Interviewer: What surface does this binder cover?

Designer: A largely hydrophobic patch of helices and loops, edged with acidic residues, on a type II peptidyl carrier protein (PCP) from Actinomycetes. The 73-residue minibinder meets it with helices 1 and 3. All structures and binding effects here are computed, not measured.

Interviewer: The target sequence is: MSTVSDTAAGSSLEEKVTRIWTGVLGTSGEEGATFIELGGQSVSAVRIATRIQEELDIWVDIGVLFDDPDLPTFIAAVVRTADAAGGEGSGTQ

The starting binder is: SPFSPRNAMRILKSFYEVFQERLKVQPPEEFDEKTFEEILAKVPGGEDYRQKMKEIFLALRAYAVAKARKAAQ

Co-folded model of the target and the binder:
């Protein structure tokens, strides 16, 4: 059972990204396991990015996944994308 | 090995970069088979992975189209 974050009444952004990553790749693996090590491929990258857009309304750069990140690195990229969108204040991408 | 997952991912990343450059000058709704062939031709080693490159081309196109349509709303 994954550790639940203290910071959310529902799910935090980090928890939601973790669930999408794990759901598409089938596992989050050992600490430090990377996208390729978890069986990630080109189509999996698009599936993760699409799920993040559908569920979280965040348009993450799919290229981040082609850099072969581990989960914490990918989460940070999604958070940065979300923060940049929110910083605009106008809803512009 | 030239057949390692890391080598395949490096080639895929190169394909993605050329795809992104093409998006700067052509709407994704207009990406067709000719566009795919032109992108693939610019990716050293890409022909050895043609089936995977075609799969990712179609998926990236769908994502880019969806993003463009959302931005128009």
């Amino acid at each position: 059972m994954s550790t639940v974050s203290d910071t959310a009444a529902g799910s935090s952004l980090e928890e939601k990204v973790t669930r999408i990553w794990t759901g598409v790749l089938g596992t989050s693996g050992e600490e430090g396991a990377t996208f390729i090590e978890l069986g990630g491929q080109s189509v999996s990258a698009v599936r993760i990015a699409t799920r993040i857009q559908e569920e979280l309304d965040i348009w993450v750069d799919i290229g981040v996944l082609f850099d072969d990140p581990d989960l914490p690195t990918f989460i940070a990229a999604v958070v940065r994308t979300a923060d940049a969108a929110g910083g605009e204040g106008s809803g512009t991408q | 090995s030239p057949f390692s997952p890391r080598n395949a991912m490096r080639i895929l990343k190169s394909f993605y970069e050329v795809f992104q450059e093409r998006l700067k000058v052509q709407p994704p709704e207009e990406f067709d088979e000719k566009t795919f062939e032109e992108i693939l031709a610019k990716v050293p080693g890409g022909e050895d992975y043609r089936q995977k490159m075609k799969e990712i081309f179609l998926a990236l196109r769908a994502y880019a189209v969806a993003k463009a349509r959302k931005a128009a709303q």

What does Y to Q at binder position 16, in helix 1, do?

Designer: It is predicted to be very harmful. The tyrosine lies against target I62, G63 and F66, hydrogen bonding to D61 and the G63 backbone. With glutamine, the binder has no reliable placement, suggesting that a polar tip cannot replace the ring.

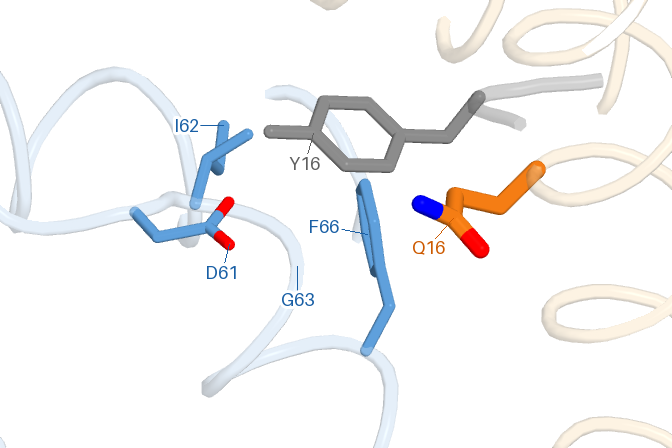
Y to Q at position 16, with the old side chain gray, the new one orange, and target D61, I62, G63 and F66 blue. Throughout, dashed lines are the polar contacts of just the one model drawn; the text follows the consensus of the predictions, so the two can differ.

Interviewer: And K to W at position 67, in helix 3?

Designer: That is predicted to be harmful. Both side chains rest on target W59, so the ring finds no new partner. Meanwhile, binder I56 trades target F66 for V46, which may reflect a shifted fit.

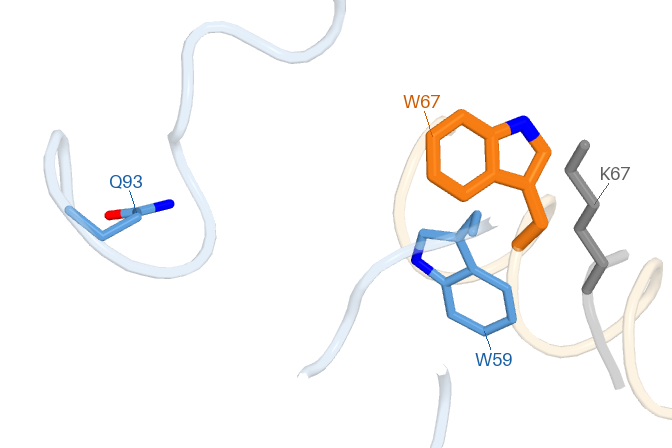
K to W at position 67, with target W59 and Q93.

Interviewer: What about K to T at position 67?

Designer: The predicted harm is large, and the binding arrangement becomes uncertain. Short, branched threonine probably cannot lie along target W59 as lysine does, and it suits a helix less well.

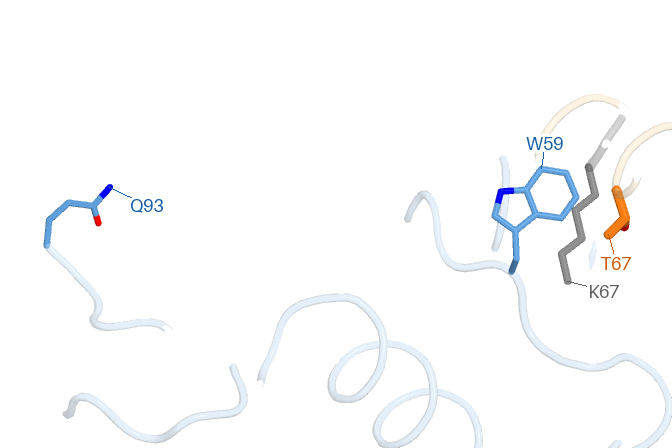
K to T at position 67, with target W59 and Q93.

Interviewer: Suppose a variant combines R to N at position 6, I to M at 56, A to I at 66 and K to Y at 70?

Designer: Together they are predicted to be very harmful, leaving no dependable complex. Tyrosine cannot keep binder K70's salt bridge to target D57, and methionine reshapes a side chain that meets target S42 and F66. Binder R6 and A66 have little contact to lose, but no swap can be singled out.

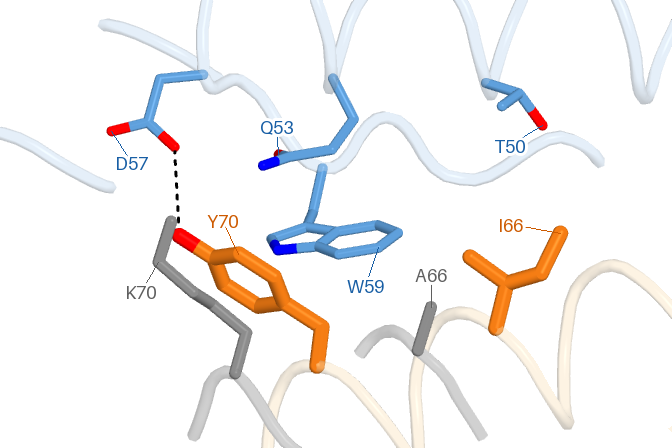
K to Y at position 70 and A to I at 66, with target T50, Q53, D57 and W59.

Interviewer: How does Y to F at position 63 fare?

Designer: On its own, it is predicted to be very harmful. This helix 3 tyrosine sits among target A49, T50, W59 and I62 and hydrogen bonds to the V60 backbone. Phenylalanine lacks the hydroxyl, and the docking becomes uncertain, so that bond may matter in this particular sequence.

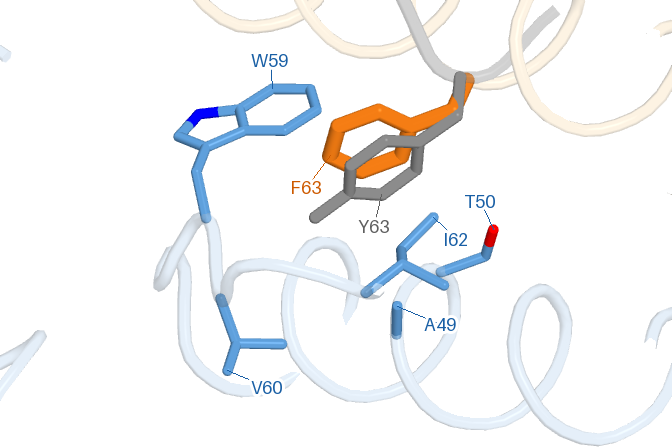
Y to F at position 63, overlaid on the earlier pose, with target A49, T50, W59, V60 and I62.

Interviewer: And A to G at position 66?

Designer: This swap is predicted to be very harmful, with no clear binding position. The alanine only grazes target W59, so contacts explain little. Glycine's flexibility may weaken helix 3.

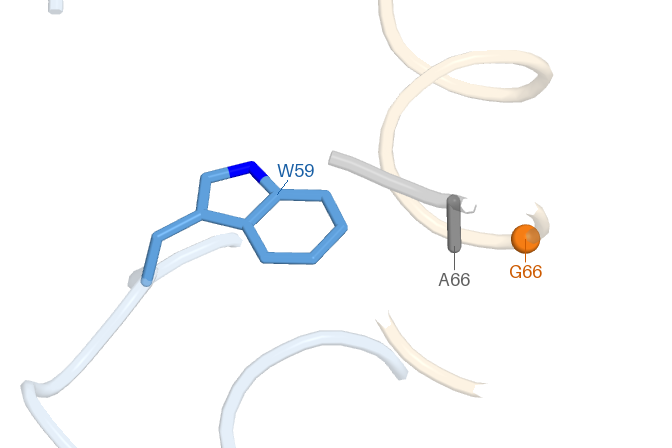
A to G at position 66, overlaid on the earlier pose, with target W59.

Interviewer: What happens with A to V at position 59?

Designer: It is predicted to be harmful, so the start remains the best design so far. The alanine tucks helix 3 against target V46. Valine's placement is uncertain, but its two extra methyl groups may crowd that spot.

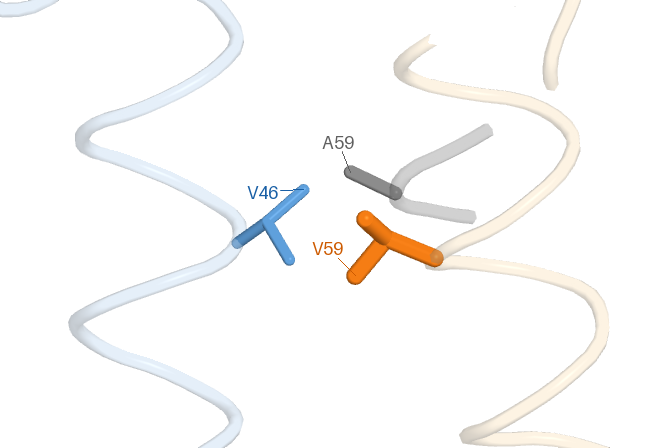
A to V at position 59, with target V46.

Interviewer: In helix 1, what about L to F at position 12?

Designer: That is predicted to be very helpful, giving the best design so far. Leucine touches target S42 and F66, while phenylalanine keeps only S42. Elsewhere, binder R6 gains target I36, binder M9 gains target Q41, and binder I56 exchanges target F66 for V43. The benefit may come from the interface resettling.

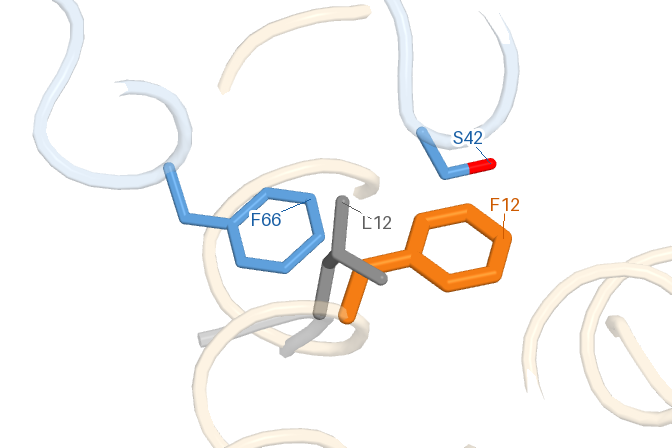
L to F at position 12, with target S42 and F66.

Interviewer: From there, F to A at position 12?

Designer: Alanine is predicted to be helpful and is carried forward. It meets target F66 instead of S42, while binder R6 loses its packing against target I36. Since both a larger and a smaller residue outrank leucine, size alone is no explanation, and the contacts offer no clear one.

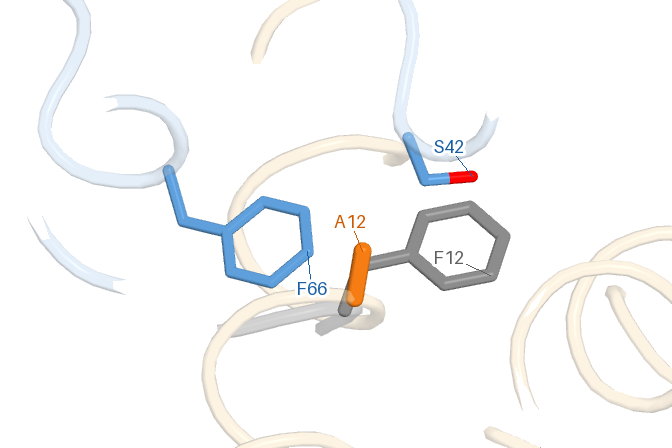
F to A at position 12, with target S42 and F66.

Interviewer: What does E to D at position 55 do?

Designer: It is predicted to be harmless, with about the same standing, so E55 stays. Either acid only brushes target V43 from helix 3, which probably makes its length unimportant.

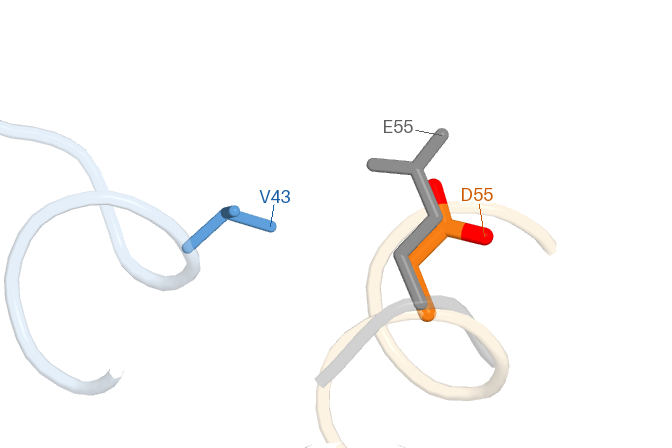
E to D at position 55, with target V43.

Interviewer: Take A to Y at position 12, L to Y at 60, K to Y at 67 and K to N at 70.

Designer: That set is predicted to be very harmful, and no convincing complex emerges. Three tyrosines may overfill the places where binder A12 meets target F66, binder L60 meets target V46 and I62, and binder K67 meets target W59. Asparagine also lacks the charge to pair with target D57. These effects cannot be separated.

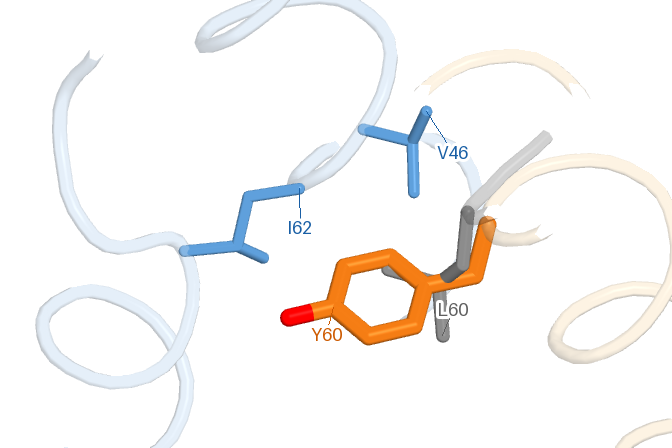
L to Y at position 60, with target V46 and I62.

Interviewer: How about P to I at position 5, I to S at 56, K to I at 67 and K to V at 70?

Designer: They are predicted to be very harmful as a group, leaving the binder's placement unresolved. Binder P5 merely skims target I36, but serine removes hydrophobic bulk facing target S42 and V43. The branched replacements for the lysines may fit target W59 poorly, and valine cannot form the salt bridge to target D57. Any of these could contribute.

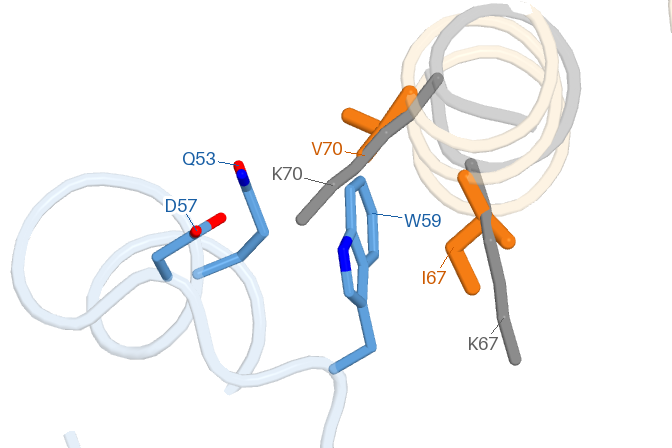
K to V at position 70 and K to I at 67, overlaid on the earlier pose, with target Q53, D57 and W59.

Interviewer: And M to R at position 9, K to E at 13, E to G at 55 and K to R at 67?

Designer: This variant is predicted to be very harmful and has no trustworthy pose. Charge is a plausible cause, though no swap is isolated. Arginine replaces a methionine nestled among target F35, I36, Q41 and F66, while glutamate puts an acid where binder K13 pairs with target D67. Glycine may also loosen helix 3.

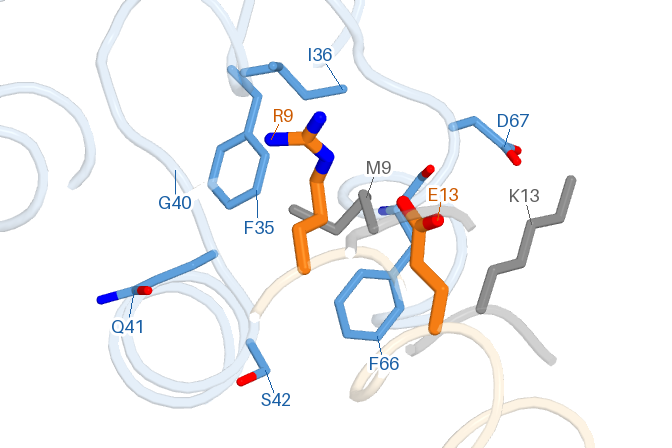
M to R at position 9 and K to E at 13, with target F35, I36, G40, Q41, S42, F66 and D67.

Interviewer: What of R to V at position 6, A to Y at 12, K to H at 13 and L to F at 60?

Designer: The combination is predicted to be very harmful. Valine stays peripheral, tyrosine meets target S42 instead of F66, and histidine keeps target F66 without the D67 salt bridge. Binder F60 adds target F66 to V46 and I62, while binder I56 loses target V43. The added aromatic packing apparently does not make up for the other changes.

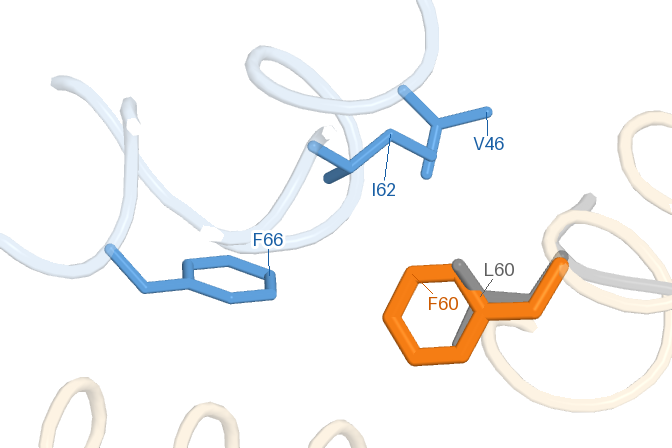
L to F at position 60, with target V46, I62 and F66.

Interviewer: Consider K to W at position 13, K to S at 52, I to V at 56 and Y to M at 63.

Designer: These swaps are predicted to be very harmful, with no settled docking. They remove the charge facing target D67 and the ring lying against target A49, T50, W59 and I62, and shorten the side chains near target Q41 and S42. The first two losses look likelier to matter, but that is an inference.

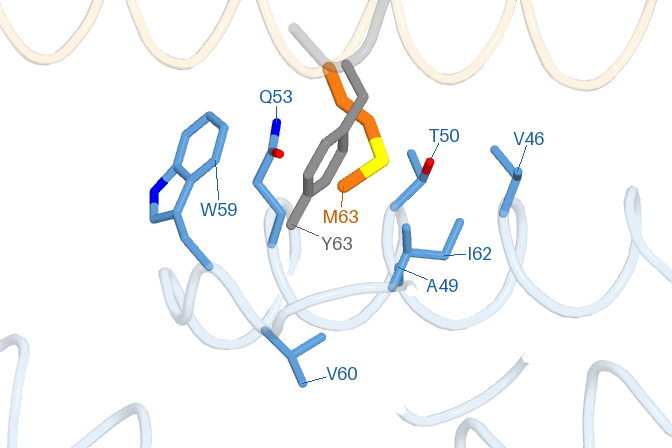
Y to M at position 63, with target V46, A49, T50, Q53, W59, V60 and I62.

Interviewer: What about L to E at position 60 alone?

Designer: Glutamate is predicted to be very harmful. Leucine presses against target V46 and I62 from helix 3, whereas the acid scarcely reaches target V46 and F66. Although binder R6 regains target I36, a charge is probably too costly on this hydrophobic patch.

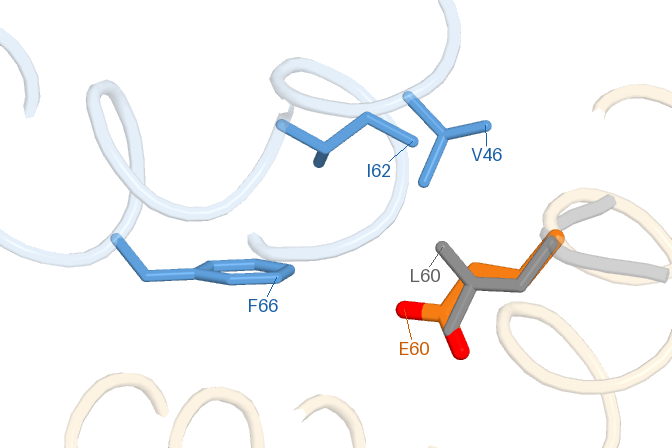
L to E at position 60, with target V46, I62 and F66.

Interviewer: And E to D at position 55, I to L at 56, Y to F at 63 and K to A at 70?

Designer: Together they are predicted to be helpful, and all are kept. Binder L56 holds target S42 and trades V43 for F66, while binder D55 stays marginal. Binder F63 retains the ring's packing without the bond to target V60, and binder A70 touches target W59 without the D57 salt bridge. Since F63 alone is predicted to be very harmful in the starting sequence, its effect seems to depend on context, perhaps on these companions or on binder A12.

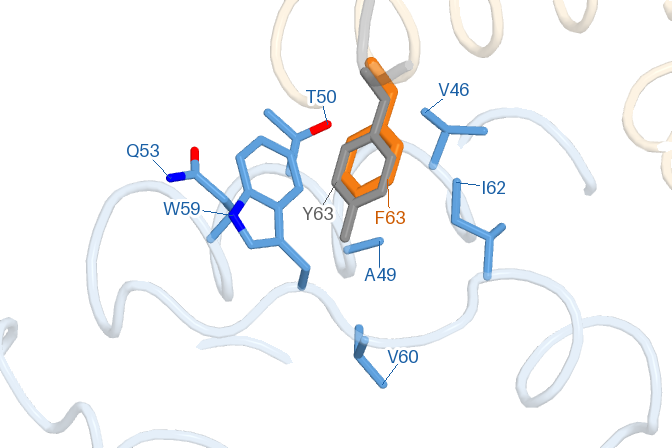
Y to F at position 63, with target V46, A49, T50, Q53, W59, V60 and I62.

Interviewer: Which design is best overall?

Designer: That variant, which has a confidently modelled interface and is predicted to be far better than the start. It carries A12, D55, L56, F63 and A70: SPFSPRNAMRIAKSFYEVFQERLKVQPPEEFDEKTFEEILAKVPGGEDYRQKMKDLFLALRAFAVAKARAAAQ

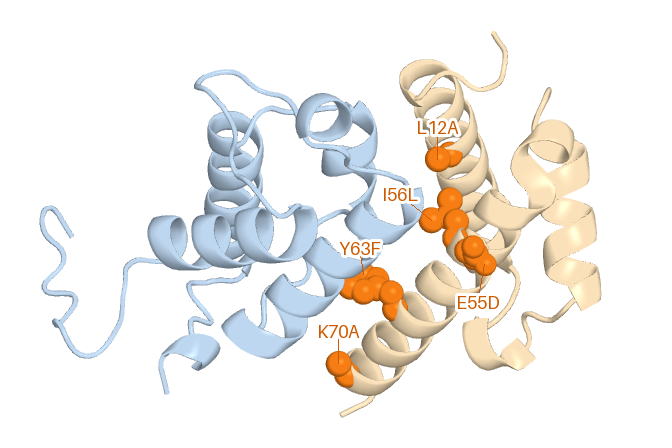
The final complex, with the target pale blue, the binder pale orange and side chains that differ from the start as orange spheres.

Interviewer: So what does this target want from a binder?

Designer: The predictions favor close hydrophobic packing with polar partners at the rim. On helix 1, that means hydrophobic M9, small A12 and aromatic Y16 around target F66. Binder Y16 also hydrogen bonds to target D61, and the binder's positive K13 and R6 pair with target D67 and D68.

On helix 3, they favor small A59 and nonpolar L60 against target V46, an aliphatic residue at 56 by target S42 and F66, and a ring at 63 and lysine at 67 against target W59. The hydroxyl at binder position 63 and the charge at 70 are dispensable in the final combination.

In the binder, they disfavor glutamine at 16, valine at 59, an acid at 60, glycine at 66, and threonine or tryptophan at 67.